Mutating a minibinder against a YybH family protein

The target is a YybH family protein from Pseudonocardiaceae.

Target sequence: MATFAVQRSGTAAPTDEWTREMTNQAIAPVTDPLTMTETYVRGSNAGDIDGVLSLYADGAISVWEPGNPVSDALHDEVVRAHLERNPDMKATVRESYVTGDTALLVVDWTIDIPAGGGQPAESHQGIGLDVLRKGEDGRWRYVIDNPFGEA

Starting binder: MVLRVKMSFEELKKIFEKLGFKLKERQSSPMFGFDIYEATNPDDKGKSKKEIDIVDNKSNKKVSLVFPDEEDFEKIIEELKKEAKK

A model of the two together, with the target as the first chain:
Amino acid sequence: MATFAVQRSGTAAPTDEWTREMTNQAIAPVTDPLTMTETYVRGSNAGDIDGVLSLYADGAISVWEPGNPVSDALHDEVVRAHLERNPDMKATVRESYVTGDTALLVVDWTIDIPAGGGQPAESHQGIGLDVLRKGEDGRWRYVIDNPFGEA
Amino acid sequence: MVLRVKMSFEELKKIFEKLGFKLKERQSSPMFGFDIYEATNPDDKGKSKKEIDIVDNKSNKKVSLVFPDEEDFEKIIEELKKEAKK
Repeated sequence: MATFAVQRSGTAAPTDEWTREMTNQAIAPVTDPLTMTETYVRGSNAGDIDGVLSLYADGAISVWEPGNPVSDALHDEVVRAHLERNPDMKATVRESYVTGDTALLVVDWTIDIPAGGGQPAESHQGIGLDVLRKGEDGRWRYVIDNPFGEA
Repeated sequence: MVLRVKMSFEELKKIFEKLGFKLKERQSSPMFGFDIYEATNPDDKGKSKKEIDIVDNKSNKKVSLVFPDEEDFEKIIEELKKEAKK
């Protein structure tokens, strides 16, 4: 017998007061673009979905299959789906190219996903090409999150 | 507008098809644990020609529904509630 709970979303984001106070959603704002990757990894491995989502700019795209970027609410939901699998991510910045307001990161990454929900354990690796932009608030955010940098 | 439901994609698919929606795979992301489908209603020409995106979270038997507008959101919620009570 199937059961389900319906949950409306669209107002779940915490207020700026919460992010400013850094209470229990403590991914620190990224002010140095070279620290973004380690910040993402820390949030992802902690299962901090809202914290990870806060690292993306409005209108950012993410790529979860080559050639098929997603944005907006769909982006949020696929990040949530991925992180609910409790992935164990490792990543290092191989190369970085930074201007005053734009950064391109070449990132070596691995993810290990535990078995669960009828799915076997998995291990994956790749090279990402990520583009960051510095906002008016001085914070750097992803505008393109592309883990398929190796064609 | 987002709805998150705790049911298998196969159960949800049957409900959508009963309601007249046509489902098409949009992408497969097995590396990251989900697939994305589009649901469109070919008979809804006067209201919405947009798809409802469906994220099938395979490891958790959860599905997320991303709606293009609030009218479709409320309509589908009501239909899902009816099917749950059967």

All structures and binding effects here are computed predictions, not measurements.

1. Introduced into the starting binder, K to L at position 58 and S to G at position 59 improve predicted binding. In this loop, K58 only grazes target Q119, whereas L58 rests against it and makes a backbone hydrogen bond to target R85. G59 gives up the serine's contact with R85, and its flexibility may help the loop settle. The mutant becomes the reference, the best design so far, on which further mutations are made.

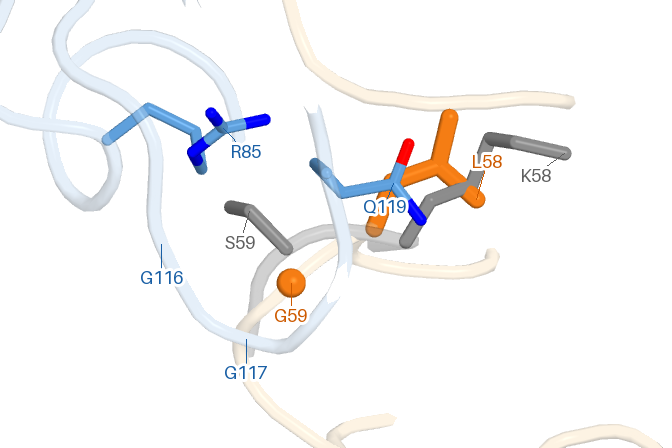
Binder S59G and K58L near target R85, G116, G117 and Q119, with old side chains gray, new ones orange and target residues blue. Only one of the repeated predictions is pictured each time, with dashes for its possible hydrogen bonds; only those that persist from model to model count as bonds in the text.

2. If the reference undergoes F to Y at position 32 and K to D at position 62, its complex is predicted to form less readily. Loop residue F32 nestles among target W64, H82, I111 and F148; tyrosine adds a polar hydroxyl and loses I111. On strand 5, D62 replaces a salt bridge to target E84 with a like charge. Either could hurt, and neither is kept.

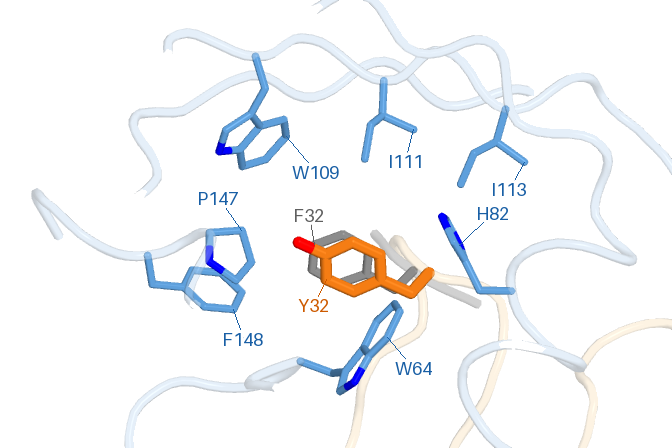
Binder F32Y with target W64, H82, I111 and F148.

3. In a word, the prediction for F to L at position 32 with N to K at position 60 is worse. Leucine also misses target I111, while loop residue K60 preserves the hydrogen bond to target E84's backbone. Binder S29 loses its hydrogen bond to target W64. Leucine may fill the pocket less well than phenylalanine. The reference stays.

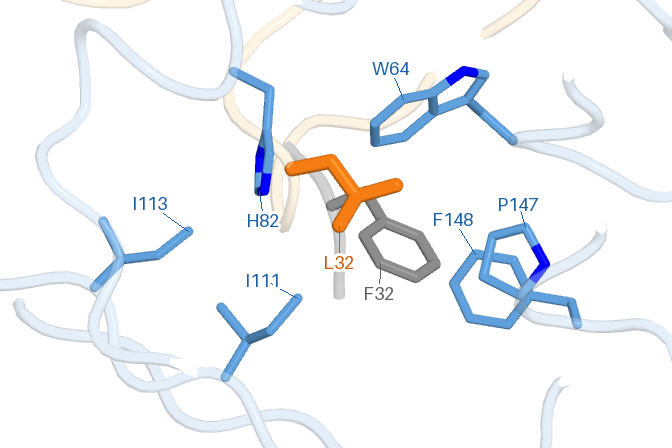
Binder F32L with target W64, H82, I111 and F148.

4. Together, R to Q at position 4 and F to I at position 34 impair modelled binding. On strand 1, neutral glutamine forfeits the salt bridge to target E77. On strand 3, F34 spans target W64, V78 and A81, but the smaller isoleucine keeps only A81 and picks up H82. Both the charge and the ring may matter, and both are retained.

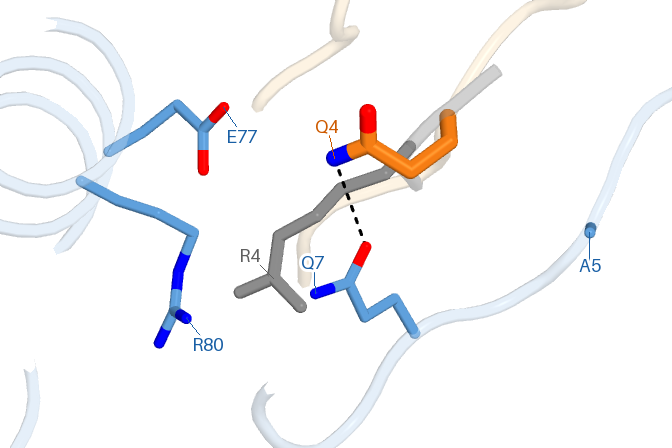
Binder R4Q with target A5, Q7, E77 and R80.

5. With R to A at position 26, F to V at position 32 and S to K at position 64, the complex is expected to form far less readily. No reliable placement emerges, so the new contacts are unknown. In the reference, R26 only skims the target, F32 fills its pocket and S64 hydrogen-bonds to target E77. Shrinking F32 is a plausible cause, though not an isolated one. The mutant is dropped.

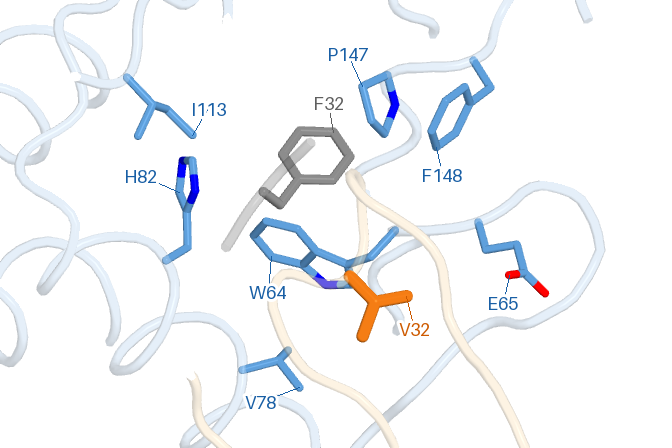
Binder F32V, laid onto the reference pose, with target W64, V78, H82 and F148.

6. The computed verdict on I to F at position 36 with N to K at position 60 is worse. On strand 3, I36 lies against target L74 and V78; phenylalanine leaves both and merely brushes target N68, suggesting the ring is too bulky here. K60 adds contact with target R85, although lysine has now appeared here in two weaker mutants. Neither mutation is kept.

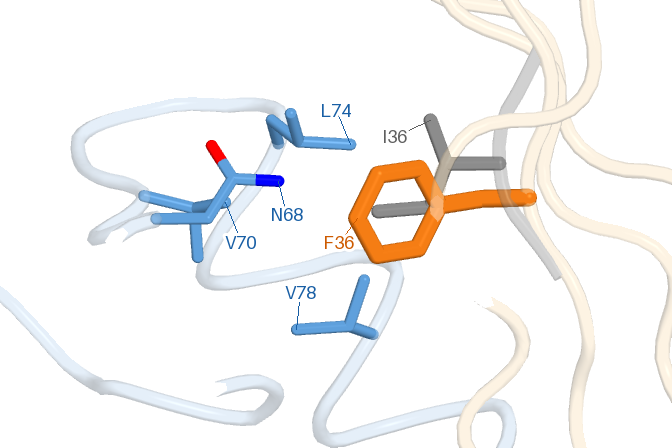
Binder I36F with target N68, V70, L74 and V78.

7. Introducing R to W at position 4 and L to E at position 58 greatly impairs predicted binding. The complex cannot be modelled with confidence. Tryptophan cannot reproduce the salt bridge to target E77, and glutamate puts a charge where leucine meets target Q119, but these explanations remain guesses. The reference stands.

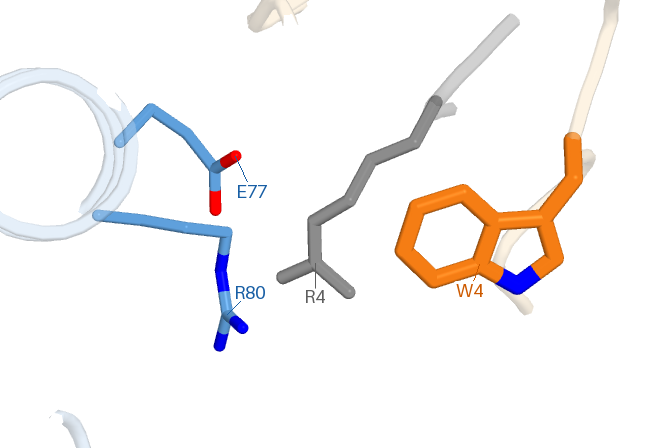
Binder R4W, laid onto the reference pose, with target E77 and R80.

8. Given S to A at position 29, N to S at position 57 and S to A at position 64, the complex should form about as readily, by prediction. These strand residues lose hydrogen bonds to target W64, E84 and E77 respectively, though the alanines stay in contact. Binder Q27 gains a hydrogen bond to target N68's backbone. The lost bonds seem dispensable or compensated, and the reference is unchanged.

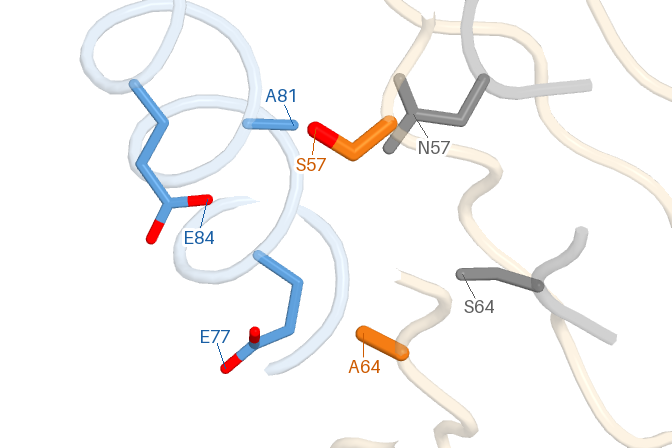
Binder N57S and S64A with target E77, A81 and E84.

9. I would sum up the prediction for M to Q at position 31 and T to V at position 40 as neutral. In the loop, the similarly long glutamine holds target H124 but lets go of F148. Position 40 has no steady target contact either way. Neither mutation is adopted.

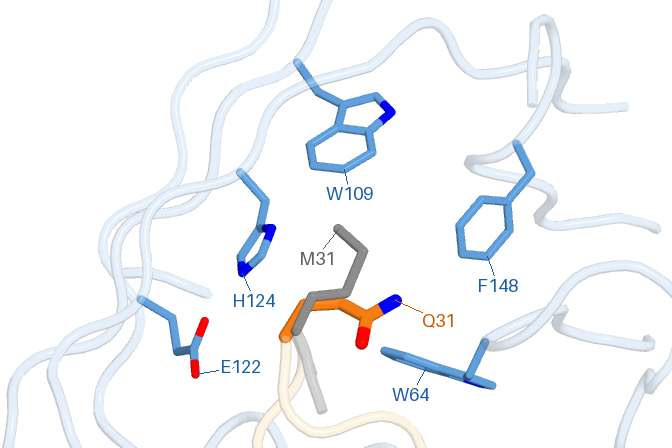
Binder M31Q with target W109, E122, H124 and F148.

10. Combined, R to K at position 26, Q to L at position 27 and N to F at position 57 improve modelled binding. K26 remains peripheral. On strand 2, Q27 rests on target E65 alone, while L27 also reaches W64 and N68. On strand 4, F57 trades a hydrogen bond for a broad contact across target R80, A81 and E84. Added nonpolar burial is the likely benefit, though the credit cannot be divided. This mutant becomes the reference.

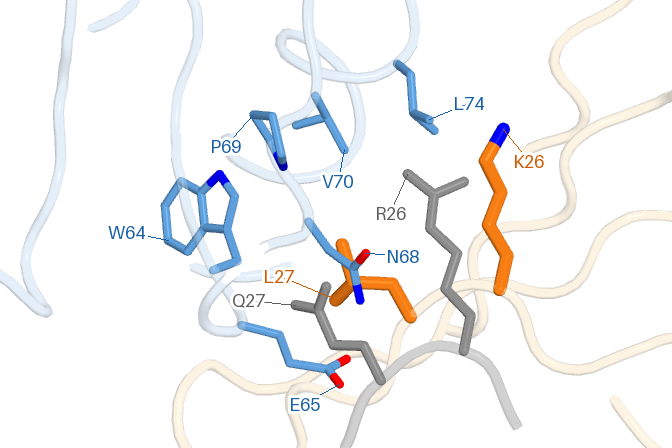
Binder Q27L and R26K with target W64, E65, N68 and L74.

11. If the new reference undergoes L to I at position 3 and M to Q at position 31, its complex is expected to form about as readily. On strand 1, isoleucine gives up leucine's contact with target F4, and Q31 again keeps only target H124. These contacts appear to contribute little. The reference stays.

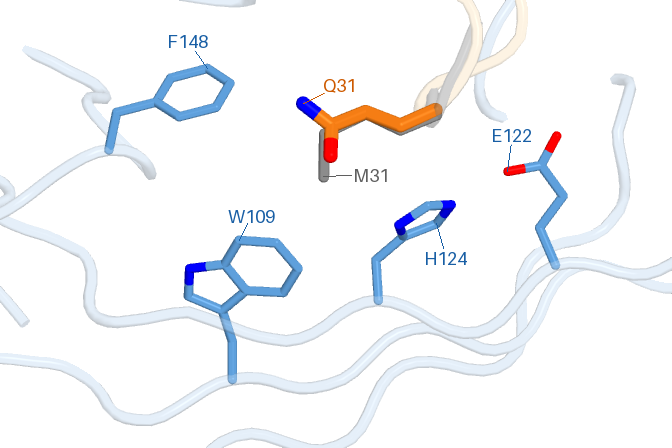
Binder M31Q beside target W109, E122, H124 and F148.

12. For M to Q at position 31, D to K at position 43 and N to L at position 60, the computed result is neutral. Q31 now touches both target H124 and F148, and loop position 43 makes no lasting contact. L60 swaps a hydrogen bond for packing against target E84 and R85, perhaps an even exchange. Nothing carries forward.

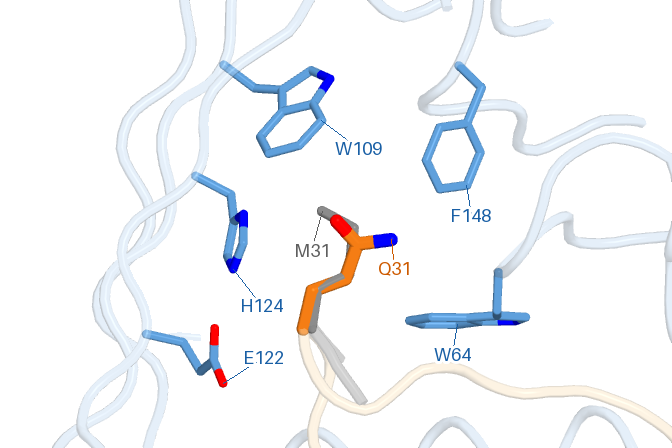
Binder M31Q with target W64, W109, H124 and F148.

13. Introducing M to V at position 1, F to L at position 34 and L to Q at position 80 severely impairs predicted binding. V1 withdraws from target R8. L34 keeps target W64 but loses V78 and A81, again suggesting that an aliphatic residue cannot cover the ring's footprint. Q80, on helix 2, still meets target F4 and hydrogen-bonds to target A2's backbone, but brings polarity to a hydrophobic contact. All are discarded.

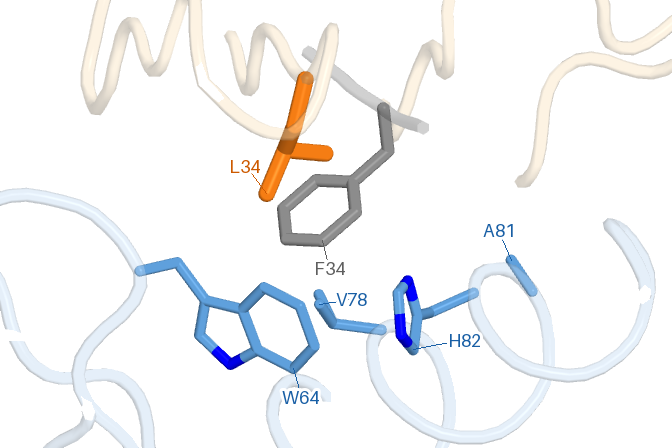
Binder F34L with target W64, V78, A81 and H82.

14. With K to H at position 6 and L to S at position 27, the modelled complex forms about as readily. H6 loses strand 1's backbone pairing with target T3. S27 replaces leucine's wider packing with a hydrogen bond to target E65, so position 27 apparently need not be hydrophobic. The reference is retained.

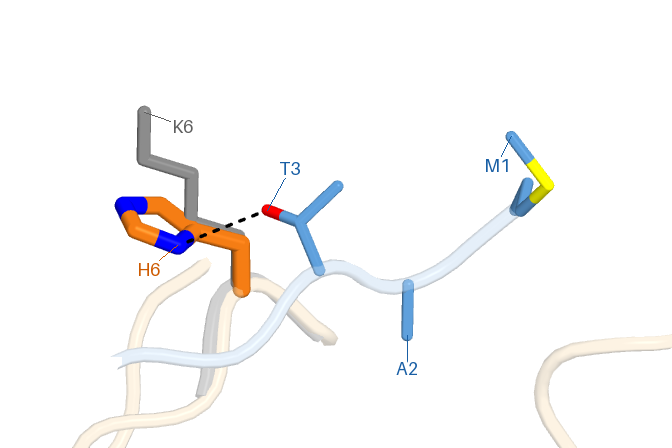
Binder K6H with target M1, A2 and T3.

15. Neutral is the word for the predicted effect of M to Q at position 31 with I to V at position 36. Q31 stays against target H124. V36 loses target V78 but keeps L74, which the phenylalanine abandoned, so a compact branched residue seems sufficient. Neither mutation is taken up.

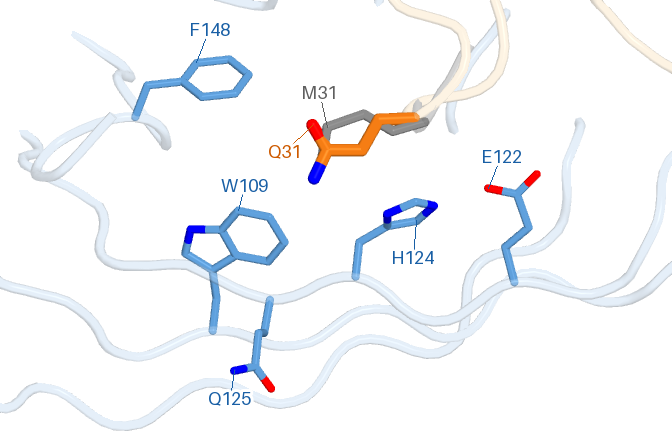
Binder M31Q near target W109, H124, Q125 and F148.

16. Together, S to A at position 29, D to Q at position 53 and A to L at position 84 have little effect on computed binding. A29 again sheds the hydrogen bond to target W64 while staying against it. Q53 on strand 4 still touches target L74, and L84 on helix 2 still touches target F4. The larger side chains find no new partners, and the reference stands.

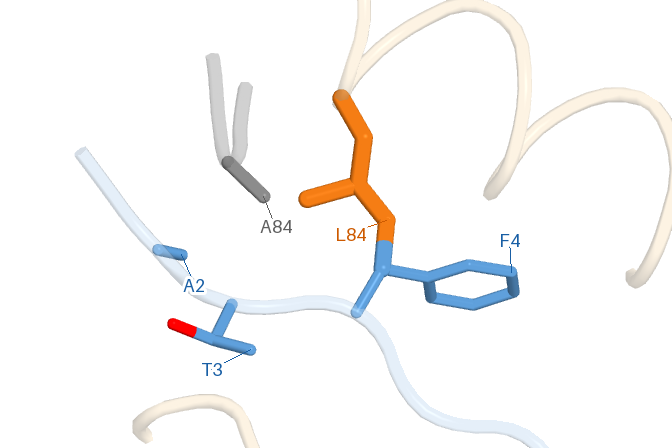
Binder A84L with target A2, T3 and F4.

17. If the reference undergoes L to P at position 27 and M to V at position 31, its complex is predicted to form far less readily. P27 keeps only target N68, while V31 retains target H124 and F148. Binder S28 loses its backbone hydrogen bond to target E65, and binder F32 loses its bond to target H82 and its contact with I111. Proline may distort strand 2, though the branched valine could also reshape the loop. Both are rejected.

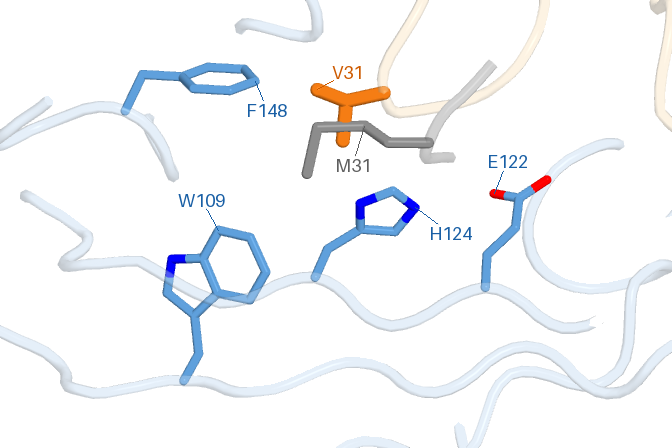
Binder M31V with target W109, E122, H124 and F148.

18. The prediction for L to P at position 27, M to V at position 31 and F to A at position 32 is much worse. P27 keeps only target E65, and A32 makes just glancing contacts. V31 shifts toward the vacated pocket, meeting target W109 and I111 and bonding through its backbone to H82, apparently without replacing the ring. Since the first two mutations already fare badly, alanine's share is unclear. The reference stays.

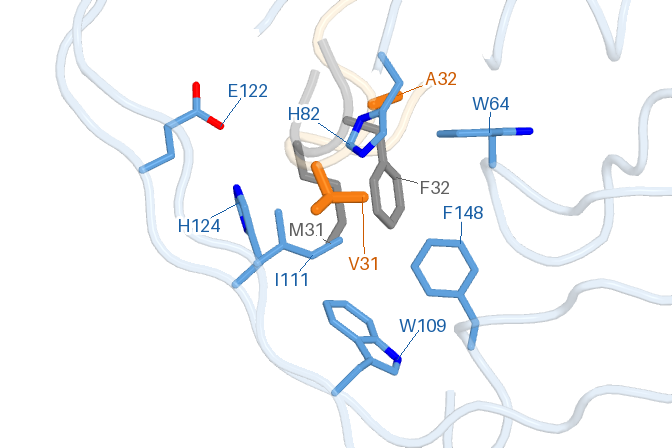
Binder M31V and F32A with target W64, H82, W109, I111 and H124.

The best design overall is mutant 10, predicted to bind better than the start and with a confidently modelled interface. It carries K26, L27, F57, L58 and G59.

Final binder: MVLRVKMSFEELKKIFEKLGFKLKEKLSSPMFGFDIYEATNPDDKGKSKKEIDIVDFLGNKKVSLVFPDEEDFEKIIEELKKEAKK

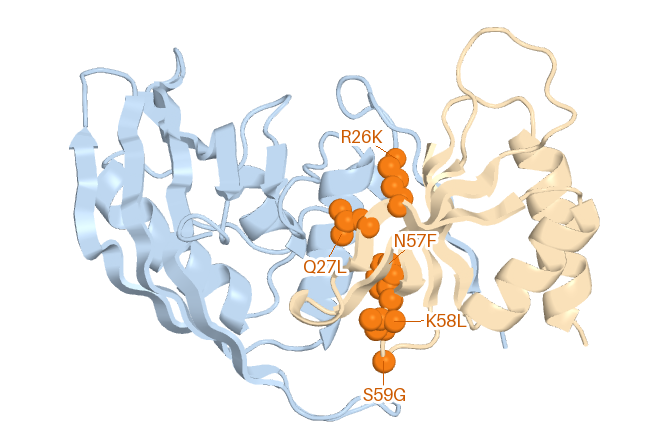
The final complex, with the target pale blue, the binder pale orange and side chains that differ from the start as orange spheres.

Against this target, the predictions favor two phenylalanines at the heart of the interface: binder F32 among target W64, H82, I111, P147 and F148, and binder F34 across target W64, V78 and A81. Every mutant replacing either fares worse, though always alongside other mutations. Binder position 36 suits isoleucine or valine against target L74. Positive charges at binder positions 4 and 62 complement target E77 and E84, while binder strand 1 pairs with the target's N-terminal strand and binder L80 covers target F4.

At the edges, the models favor binder F57 over the target helix, L27 beside target W64, and L58 with G59 in the loop, each as part of a combination. They tolerate serine at binder position 27, glutamine at 31, alanine at 29 and 64, and leucine at 60. They argue against shrinking the central rings, adding a hydroxyl at 32 or bulk at 36, removing or reversing the salt-bridge charges, and combining proline at 27 with valine at 31.